# Design review: an antibody Fv against an archaeal DUF86 protein

The site on this archaeal DUF86 domain-containing protein posed a problem of mixed chemistry. Lysines, arginines and glutamates lay among isoleucines and tyrosines on a mostly helical surface, so a binder had to cover nonpolar patches while accommodating charges of both signs. All structures and binding effects described here were computed, not measured.

Target sequence: MNLKDLIREVIERGIYYEGAIILKSLAEKLHDIEKGEGDCGIIEAFEIGLLLGSLRNHLFYDEYIKLENLVLDSIEKCLLRKK

Starting Fv: VH: EVQLVESGGGLIQPGGSLRLSCAASGLTISDYNMSWVRQAPGKGLEWVSVINKEGNTLYADSVKGRFTISRDNSKNTLYLQMNSLRAEDTAVYYCARLYSELNSWGQGTLVTVSS VL: DIQMTQSPSSLSASVGDRVTITCQASQDVWDFLNWYQQKPGKAPKLLIYDADELHTGVPSRFSGSGSGTDFTFTISSLQPEDIATYYCQQLFNFPRTFGQGTRLEIK

Co-folded model of the target and the binder:
Amino acid sequence: MNLKDLIREVIERGIYYEGAIILKSLAEKLHDIEKGEGDCGIIEAFEIGLLLGSLRNHLFYDEYIKLENLVLDSIEKCLLRKK
Amino acid sequence: EVQLVESGGGLIQPGGSLRLSCAASGLTISDYNMSWVRQAPGKGLEWVSVINKEGNTLYADSVKGRFTISRDNSKNTLYLQMNSLRAEDTAVYYCARLYSELNSWGQGTLVTVSS
Amino acid sequence: DIQMTQSPSSLSASVGDRVTITCQASQDVWDFLNWYQQKPGKAPKLLIYDADELHTGVPSRFSGSGSGTDFTFTISSLQPEDIATYYCQQLFNFPRTFGQGTRLEIK
């Protein structure tokens, strides 16, 4: 799944503008982790989890599940890289 | 080939009403957000309204309460009902699809509001 | 509403010159920004979408860059057919606001 495509679909709905802002914040954190510049410690993972949880009412079910899997995969890869 | 063809423009007195139509071919308008954008003579572009895939609508503050965007999916046609027209509504009105690289515009229809 | 400020409002340049137009958003629009060319009596034509993606069939002398609030549109070597007015538009939030436009003329 392309995260930018998901953000575009959310902003195109118009009524989910707040969801687009939250999703953009999550995307920036995931991007930092992917580049090796982000932290994936307990506090940062919790903050990412809170952002993900706040999106539950802003996304369709299948969109939310895809995003959840992307988040978990990103955190897992970050933790393995720190070993 | 995508085509968007606007019609229904003309000369109208202030306070009057006019309905614009945009007939689409080469795209299914119910699959996309469809927008109206206007341009006053010699001026810049102004976004006016959108109807999204779910049928929800949004309007620029300058037209809210006076204009109504709608569509007829069976005719693949977008509409703009314009009520309580004012001189500042004088513009070329374009219908457009504004979705990433899927960007299509009609050639516009002129609405002139003058006494 | 997100305000889009273009600069300059007009410019004149010679064939072969590098031309640069800027667009500033009042709020972060990520990279959801389009650049259009409009010739008199015609509808706007998309040149660049998503800040830096060249639309199909657009000559490679056109380019875009930037993200967030500051965006740049460049014509690397100005051609006579590039006489037009150029607009930026943000597509991050409604209303989908445009810049004021930049009128480009050839000396």

Binder residues are marked HC (heavy chain) or LC (light chain), and unmarked residues are the target's. Numbering is sequential along each chain. Each mutant was built from and compared with the reference, the best design up to that point.

## 1. HC L98I

HC Leu98, in CDR-H3, only grazed Glu12. The mutant carrying L98I was predicted to match the reference in binding and was not kept. Isoleucine made the same marginal contact, while HC Leu58 settled against Gly14. Either aliphatic shape apparently sufficed.

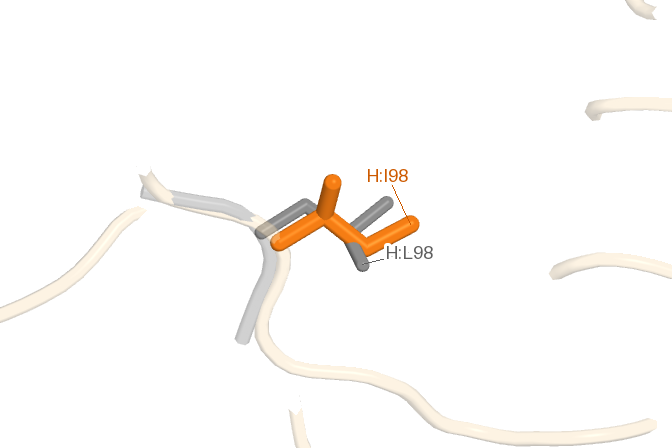
HC L98I, with the old side chain gray and the new one orange; target residues, blue in close-ups, are too distant to be drawn here. In every panel, a dashed line is a polar contact in that particular model; only those that persist from model to model count as bonds in the text.

## 2. LC R96D

LC Arg96, in CDR-L3, formed a salt bridge with Glu12. Placing R96D in the reference shifted predicted binding sharply for the worse. No reliable pose emerged, plausibly because an attractive charge pair had become two repelling carboxylates.

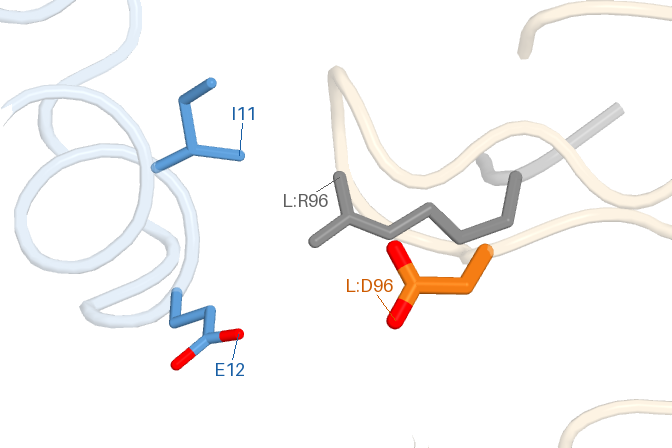
LC R96D with target Ile11 and Glu12.

## 3. HC L98R

R98 was another option for HC Leu98, at the fringe of Glu12. The computed outcome for L98R was a binder likely looser than the reference. Arginine formed no salt bridge, and HC Tyr99 stopped packing against Glu12. Unlike isoleucine, a long, charged side chain may have disturbed the loop.

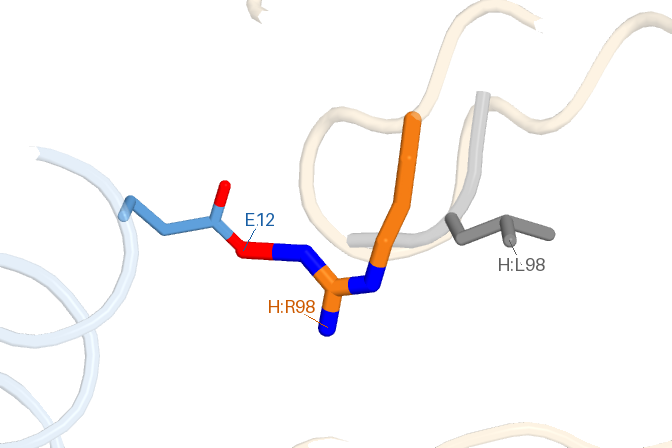
HC L98R with target Glu12.

## 4. LC D28T

LC Asp28, in CDR-L1, paired with Lys24. Relative to the reference, D28T seemed to leave predicted complex formation unaffected, and it was not adopted. Threonine made no lasting contact, suggesting that the salt bridge had contributed little, as is common for solvent-exposed pairs.

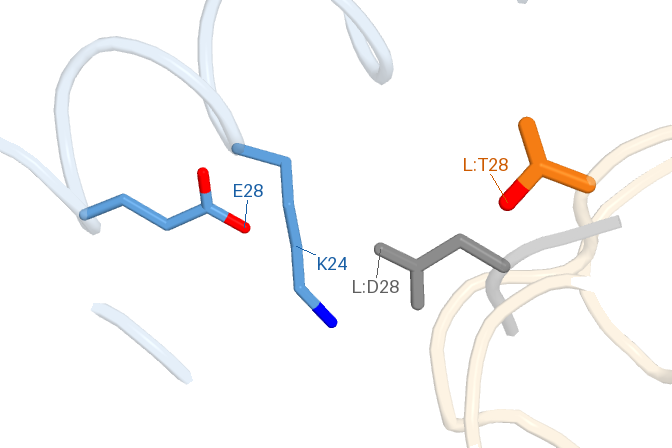
LC D28T with target Lys24 and Glu28.

## 5. HC N52H

HC Asn52, in CDR-H2, hydrogen-bonded to the Arg13 backbone. The binder carrying N52H outperformed the reference in predicted binding and replaced it.

Histidine bonded to the Glu12 backbone, a contact HC Asn33 gave up, and packed against Glu12 and Arg13. Farther away, LC Ile2 and LC Gln27 met Tyr17, and the LC Asp28 backbone hydrogen-bonded to it. The imidazole probably helped by combining polar atoms with a flat packing surface, perhaps reseating the whole Fv.

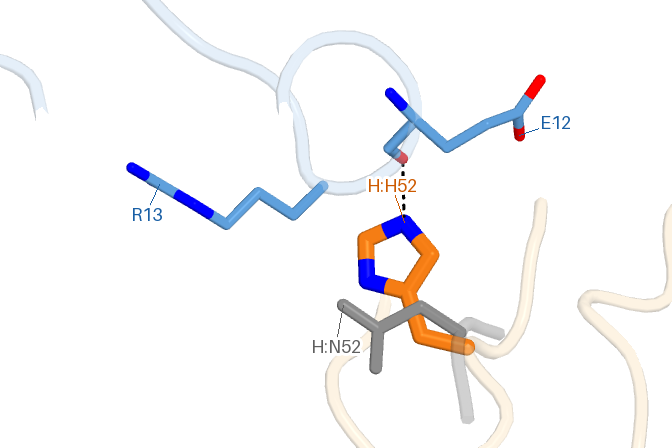
HC N52H with target Glu12 and Arg13, the old binder overlaid on the new pose.

## 6. LC W30E

LC Trp30, in CDR-L1, lay against Ile7, Lys24 and Ala27. W30E, introduced into the reference, shifted modelled binding very unfavorably. The complex had no dependable pose. A glutamate presumably could not replace the indole's broad nonpolar cover, even with a lysine nearby.

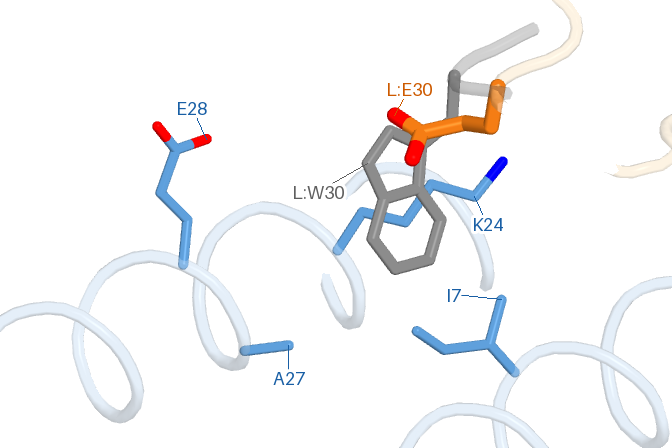
LC W30E with target Ile7, Lys24, Ala27 and Glu28.

## 7. LC F94Y

LC Phe94, in CDR-L3, rested on Glu12 and Gly14. The prediction for F94Y was a binder likely tighter than the reference, and the mutation was carried forward alongside HC N52H. Tyrosine kept both contacts and added a hydrogen bond to the Glu12 backbone. Its hydroxyl probably supplied that bond at no cost to ring packing.

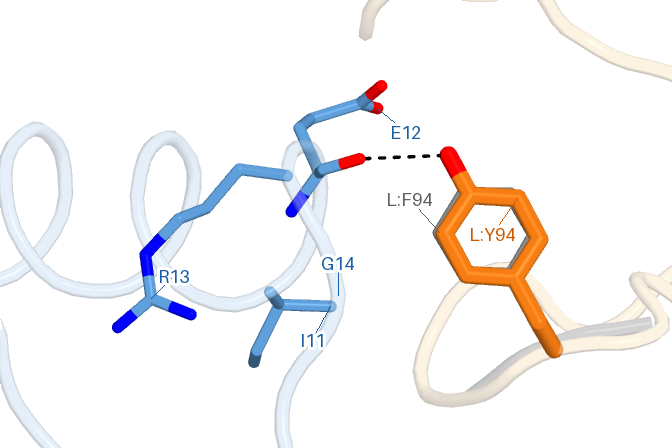
LC F94Y with target Ile11, Glu12, Arg13 and Gly14.

## 8. LC F92W

LC Phe92, in CDR-L3, nestled among Ile11, Tyr17, Ala20 and Ile21. Compared with the reference, F92W appeared to strongly disfavor complex formation in the model. Tryptophan retained only Ile11 and reached toward Lys24, while LC Ile2 and LC Gln27 left Tyr17. New polar contacts with Glu9 and Lys4 did not compensate. The indole was probably too large for this hydrophobic patch.

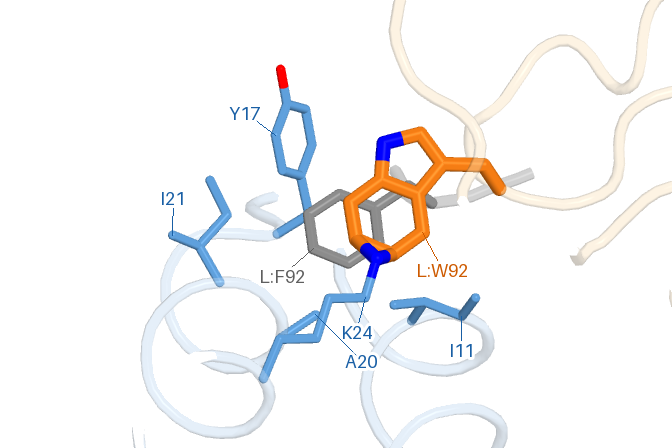
LC F92W with target Ile11, Tyr17, Ala20, Ile21 and Lys24.

## 9. HC L58Y

HC Leu58, in CDR-H2, brushed Arg13. The L58Y mutant was predicted to bind far less well than the reference. Tyrosine only skimmed Arg13 and Gly14, LC Phe32 gained Ile7, and HC His52 lost its packing on Glu12. Crowding within CDR-H2 was possible, but these changes did not explain so large a drop.

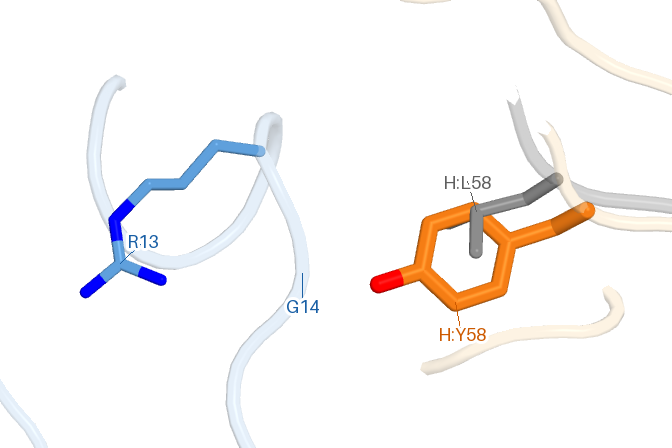
HC L58Y with target Arg13 and Gly14.

## 10. LC D31E

LC Asp31, in CDR-L1, formed a salt bridge with Lys4. In the reference background, D31E moved computed binding steeply downward. The bridge survived, but packing was lost between LC Phe32 and Lys4 and between HC His52 and Glu12. The extra methylene may have preserved the charge pair at the expense of the surrounding fit.

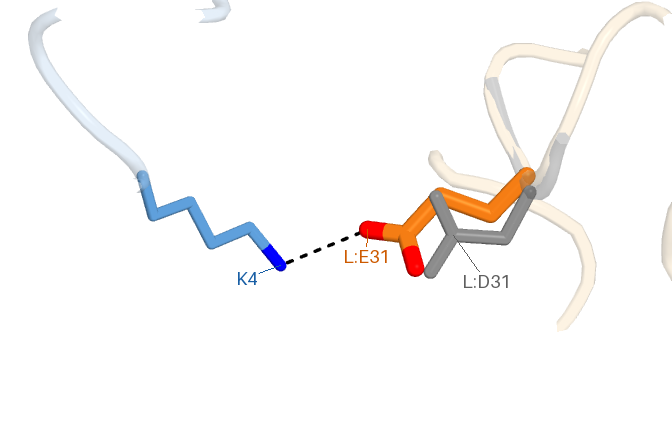
LC D31E with target Lys4.

## 11. LC D50E

LC Asp50, in CDR-L2, paired with Arg8. D50E yielded a binder predicted to be much looser than the reference. Glutamate kept the salt bridge and nothing else visibly changed, so the contacts left the loss unexplained.

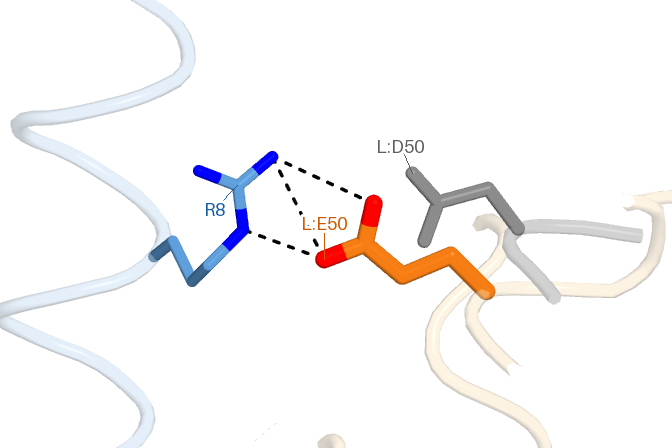
LC D50E with target Arg8.

## 12. LC N93H

LC Asn93, in CDR-L3, hydrogen-bonded to the Ile15 backbone and packed against Tyr17. Relative to the reference, N93H seemed to leave modelled complex formation unchanged, so asparagine stayed. Histidine preserved both contacts and added Tyr16, while HC Lys53 and HC Tyr99 engaged Glu9. HC His52 lost its Glu12 packing here too, so that loss alone was a poor guide to outcome.

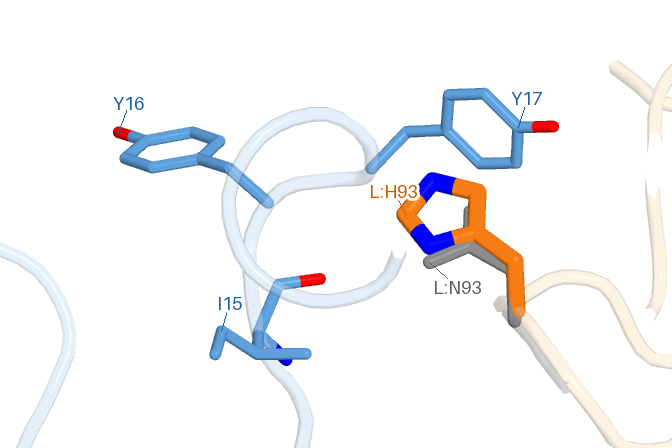
LC N93H with target Ile15, Tyr16 and Tyr17.

## 13. LC L91F

LC Leu91, in CDR-L3, made only glancing contact with Ile11. The binder carrying L91F fell far below the reference in predicted binding. Phenylalanine pressed against Glu12, which lost its hydrogen bond with HC Asn33 and its packing with HC His52. HC Tyr99 also left Arg8. The ring probably intruded on an already well-filled region.

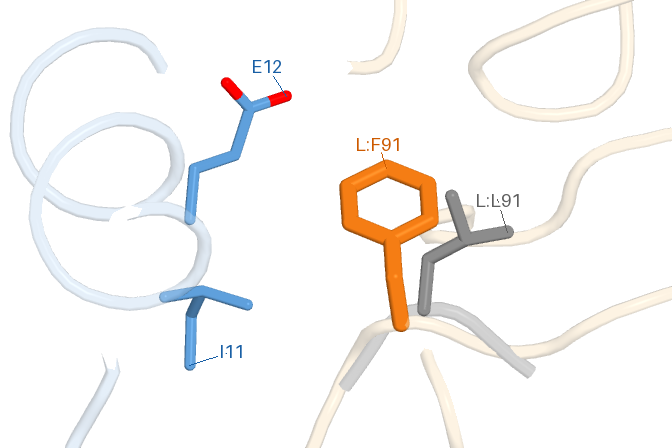
LC L91F with target Ile11 and Glu12.

## 14. LC F32Y

LC Phe32, in CDR-L1, packed against Lys4, Arg8 and Ile11. Putting F32Y into the reference caused a large unfavorable shift in predicted binding. Tyrosine lost Lys4, and LC Trp30 picked up Leu23. At Glu12, HC His52 lost its hydrogen bond and packing, and the HC Asn33 bond moved to the backbone. The hydroxyl found no target partner and may have nudged the binder out of register.

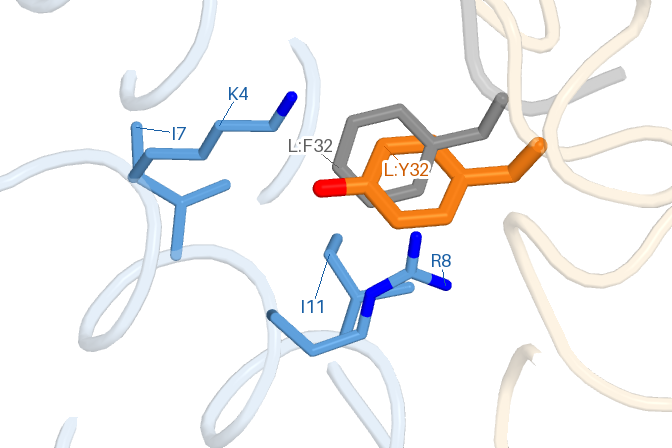
LC F32Y with target Lys4, Ile7, Arg8 and Ile11.

## 15. LC Y94G

LC Tyr94 covered Glu12 and Gly14 and bonded to the Glu12 backbone. The modelled result of Y94G was a binder likely far looser than the reference. Glycine held no steady contact, and a new salt bridge from HC Lys53 to Glu9 did not make up for it. With phenylalanine and tyrosine both workable, ring packing appeared important, although glycine may also have loosened the loop.

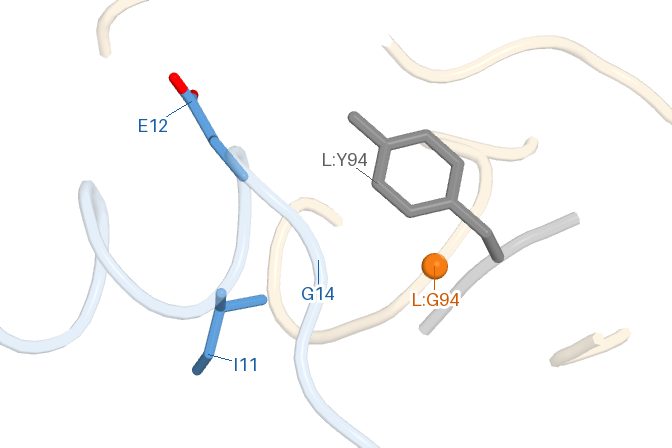
LC Y94G with target Ile11, Glu12 and Gly14.

## 16. HC H52N

HC His52 now packed against Glu12 and Arg13 and hydrogen-bonded to both backbones. Against the reference, the reversion H52N seemed to heavily disfavor predicted complex formation. Asparagine kept only the Arg13 bond, and LC Ile2, LC Gln27 and LC Asp28 all lost Tyr17, despite gains elsewhere at Glu12, Glu9 and Ile7. This mirrored mutant 5, supporting the inference that histidine helped seat both chains.

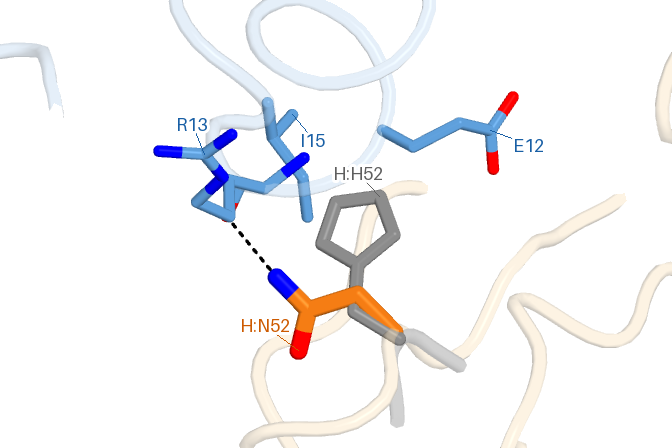
HC H52N with target Glu12, Arg13 and Ile15, the old binder overlaid on the new pose.

## 17. HC Y99F

HC Tyr99, in CDR-H3, lay against Arg8 and Glu12. The Y99F mutant was predicted to equal the reference in binding and was not retained. Phenylalanine made the same contacts, suggesting that the hydroxyl added little.

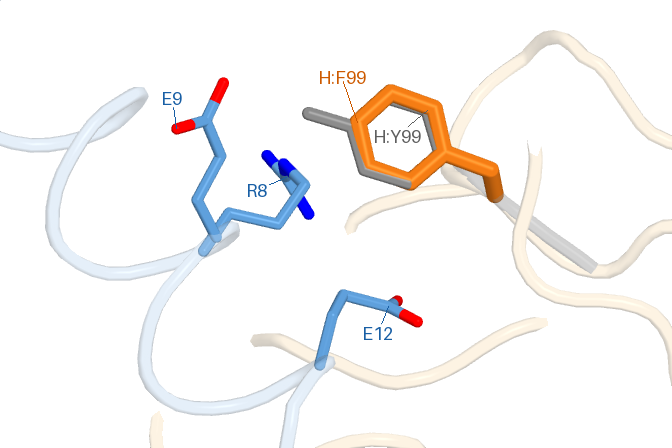
HC Y99F with target Arg8, Glu9 and Glu12.

## The resulting design

The best design was HC N52H + LC F94Y. It had a confidently modelled interface and was predicted to bind far better than the starting Fv.

Final Fv: VH: EVQLVESGGGLIQPGGSLRLSCAASGLTISDYNMSWVRQAPGKGLEWVSVIHKEGNTLYADSVKGRFTISRDNSKNTLYLQMNSLRAEDTAVYYCARLYSELNSWGQGTLVTVSS VL: DIQMTQSPSSLSASVGDRVTITCQASQDVWDFLNWYQQKPGKAPKLLIYDADELHTGVPSRFSGSGSGTDFTFTISSLQPEDIATYYCQQLFNYPRTFGQGTRLEIK

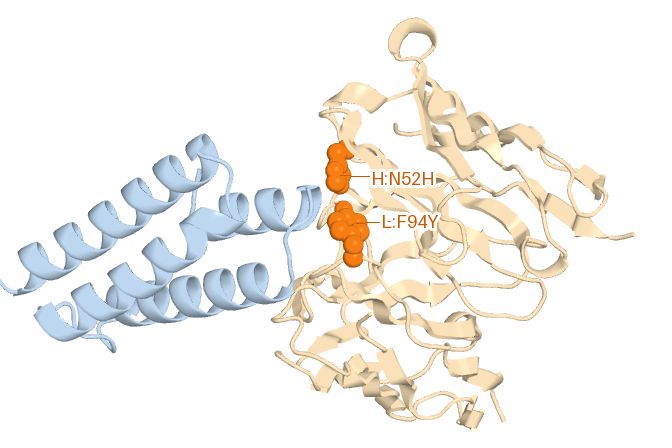
The whole final complex, with the target pale blue, the binder pale orange and the HC N52H + LC F94Y side chains as orange spheres.

## What this target wants

The predictions favored an interface centered on Glu12, with a positive charge at LC 96 and rings able to hydrogen-bond to the target backbone: histidine at HC 52 and tyrosine at LC 94. They favored tryptophan at LC 30 over Ile7, Lys24 and Ala27, phenylalanine at LC 32 against Lys4, Arg8 and Ile11, and phenylalanine at LC 92 among Ile11, Tyr17, Ala20 and Ile21. Opposite Lys4 and Arg8, they preferred aspartate to the longer glutamate at LC 31 and LC 50.

They disfavored acids at LC 30 and LC 96, arginine at HC 98, glycine at LC 94, and added bulk at HC 58, LC 32, LC 91 and LC 92. Threonine at LC 28, histidine at LC 93, isoleucine at HC 98 and phenylalanine at HC 99 were tolerated where tested. Both predicted gains came from keeping existing contacts around Glu12 and Arg13 while pairing ring packing with a hydrogen bond to the target backbone.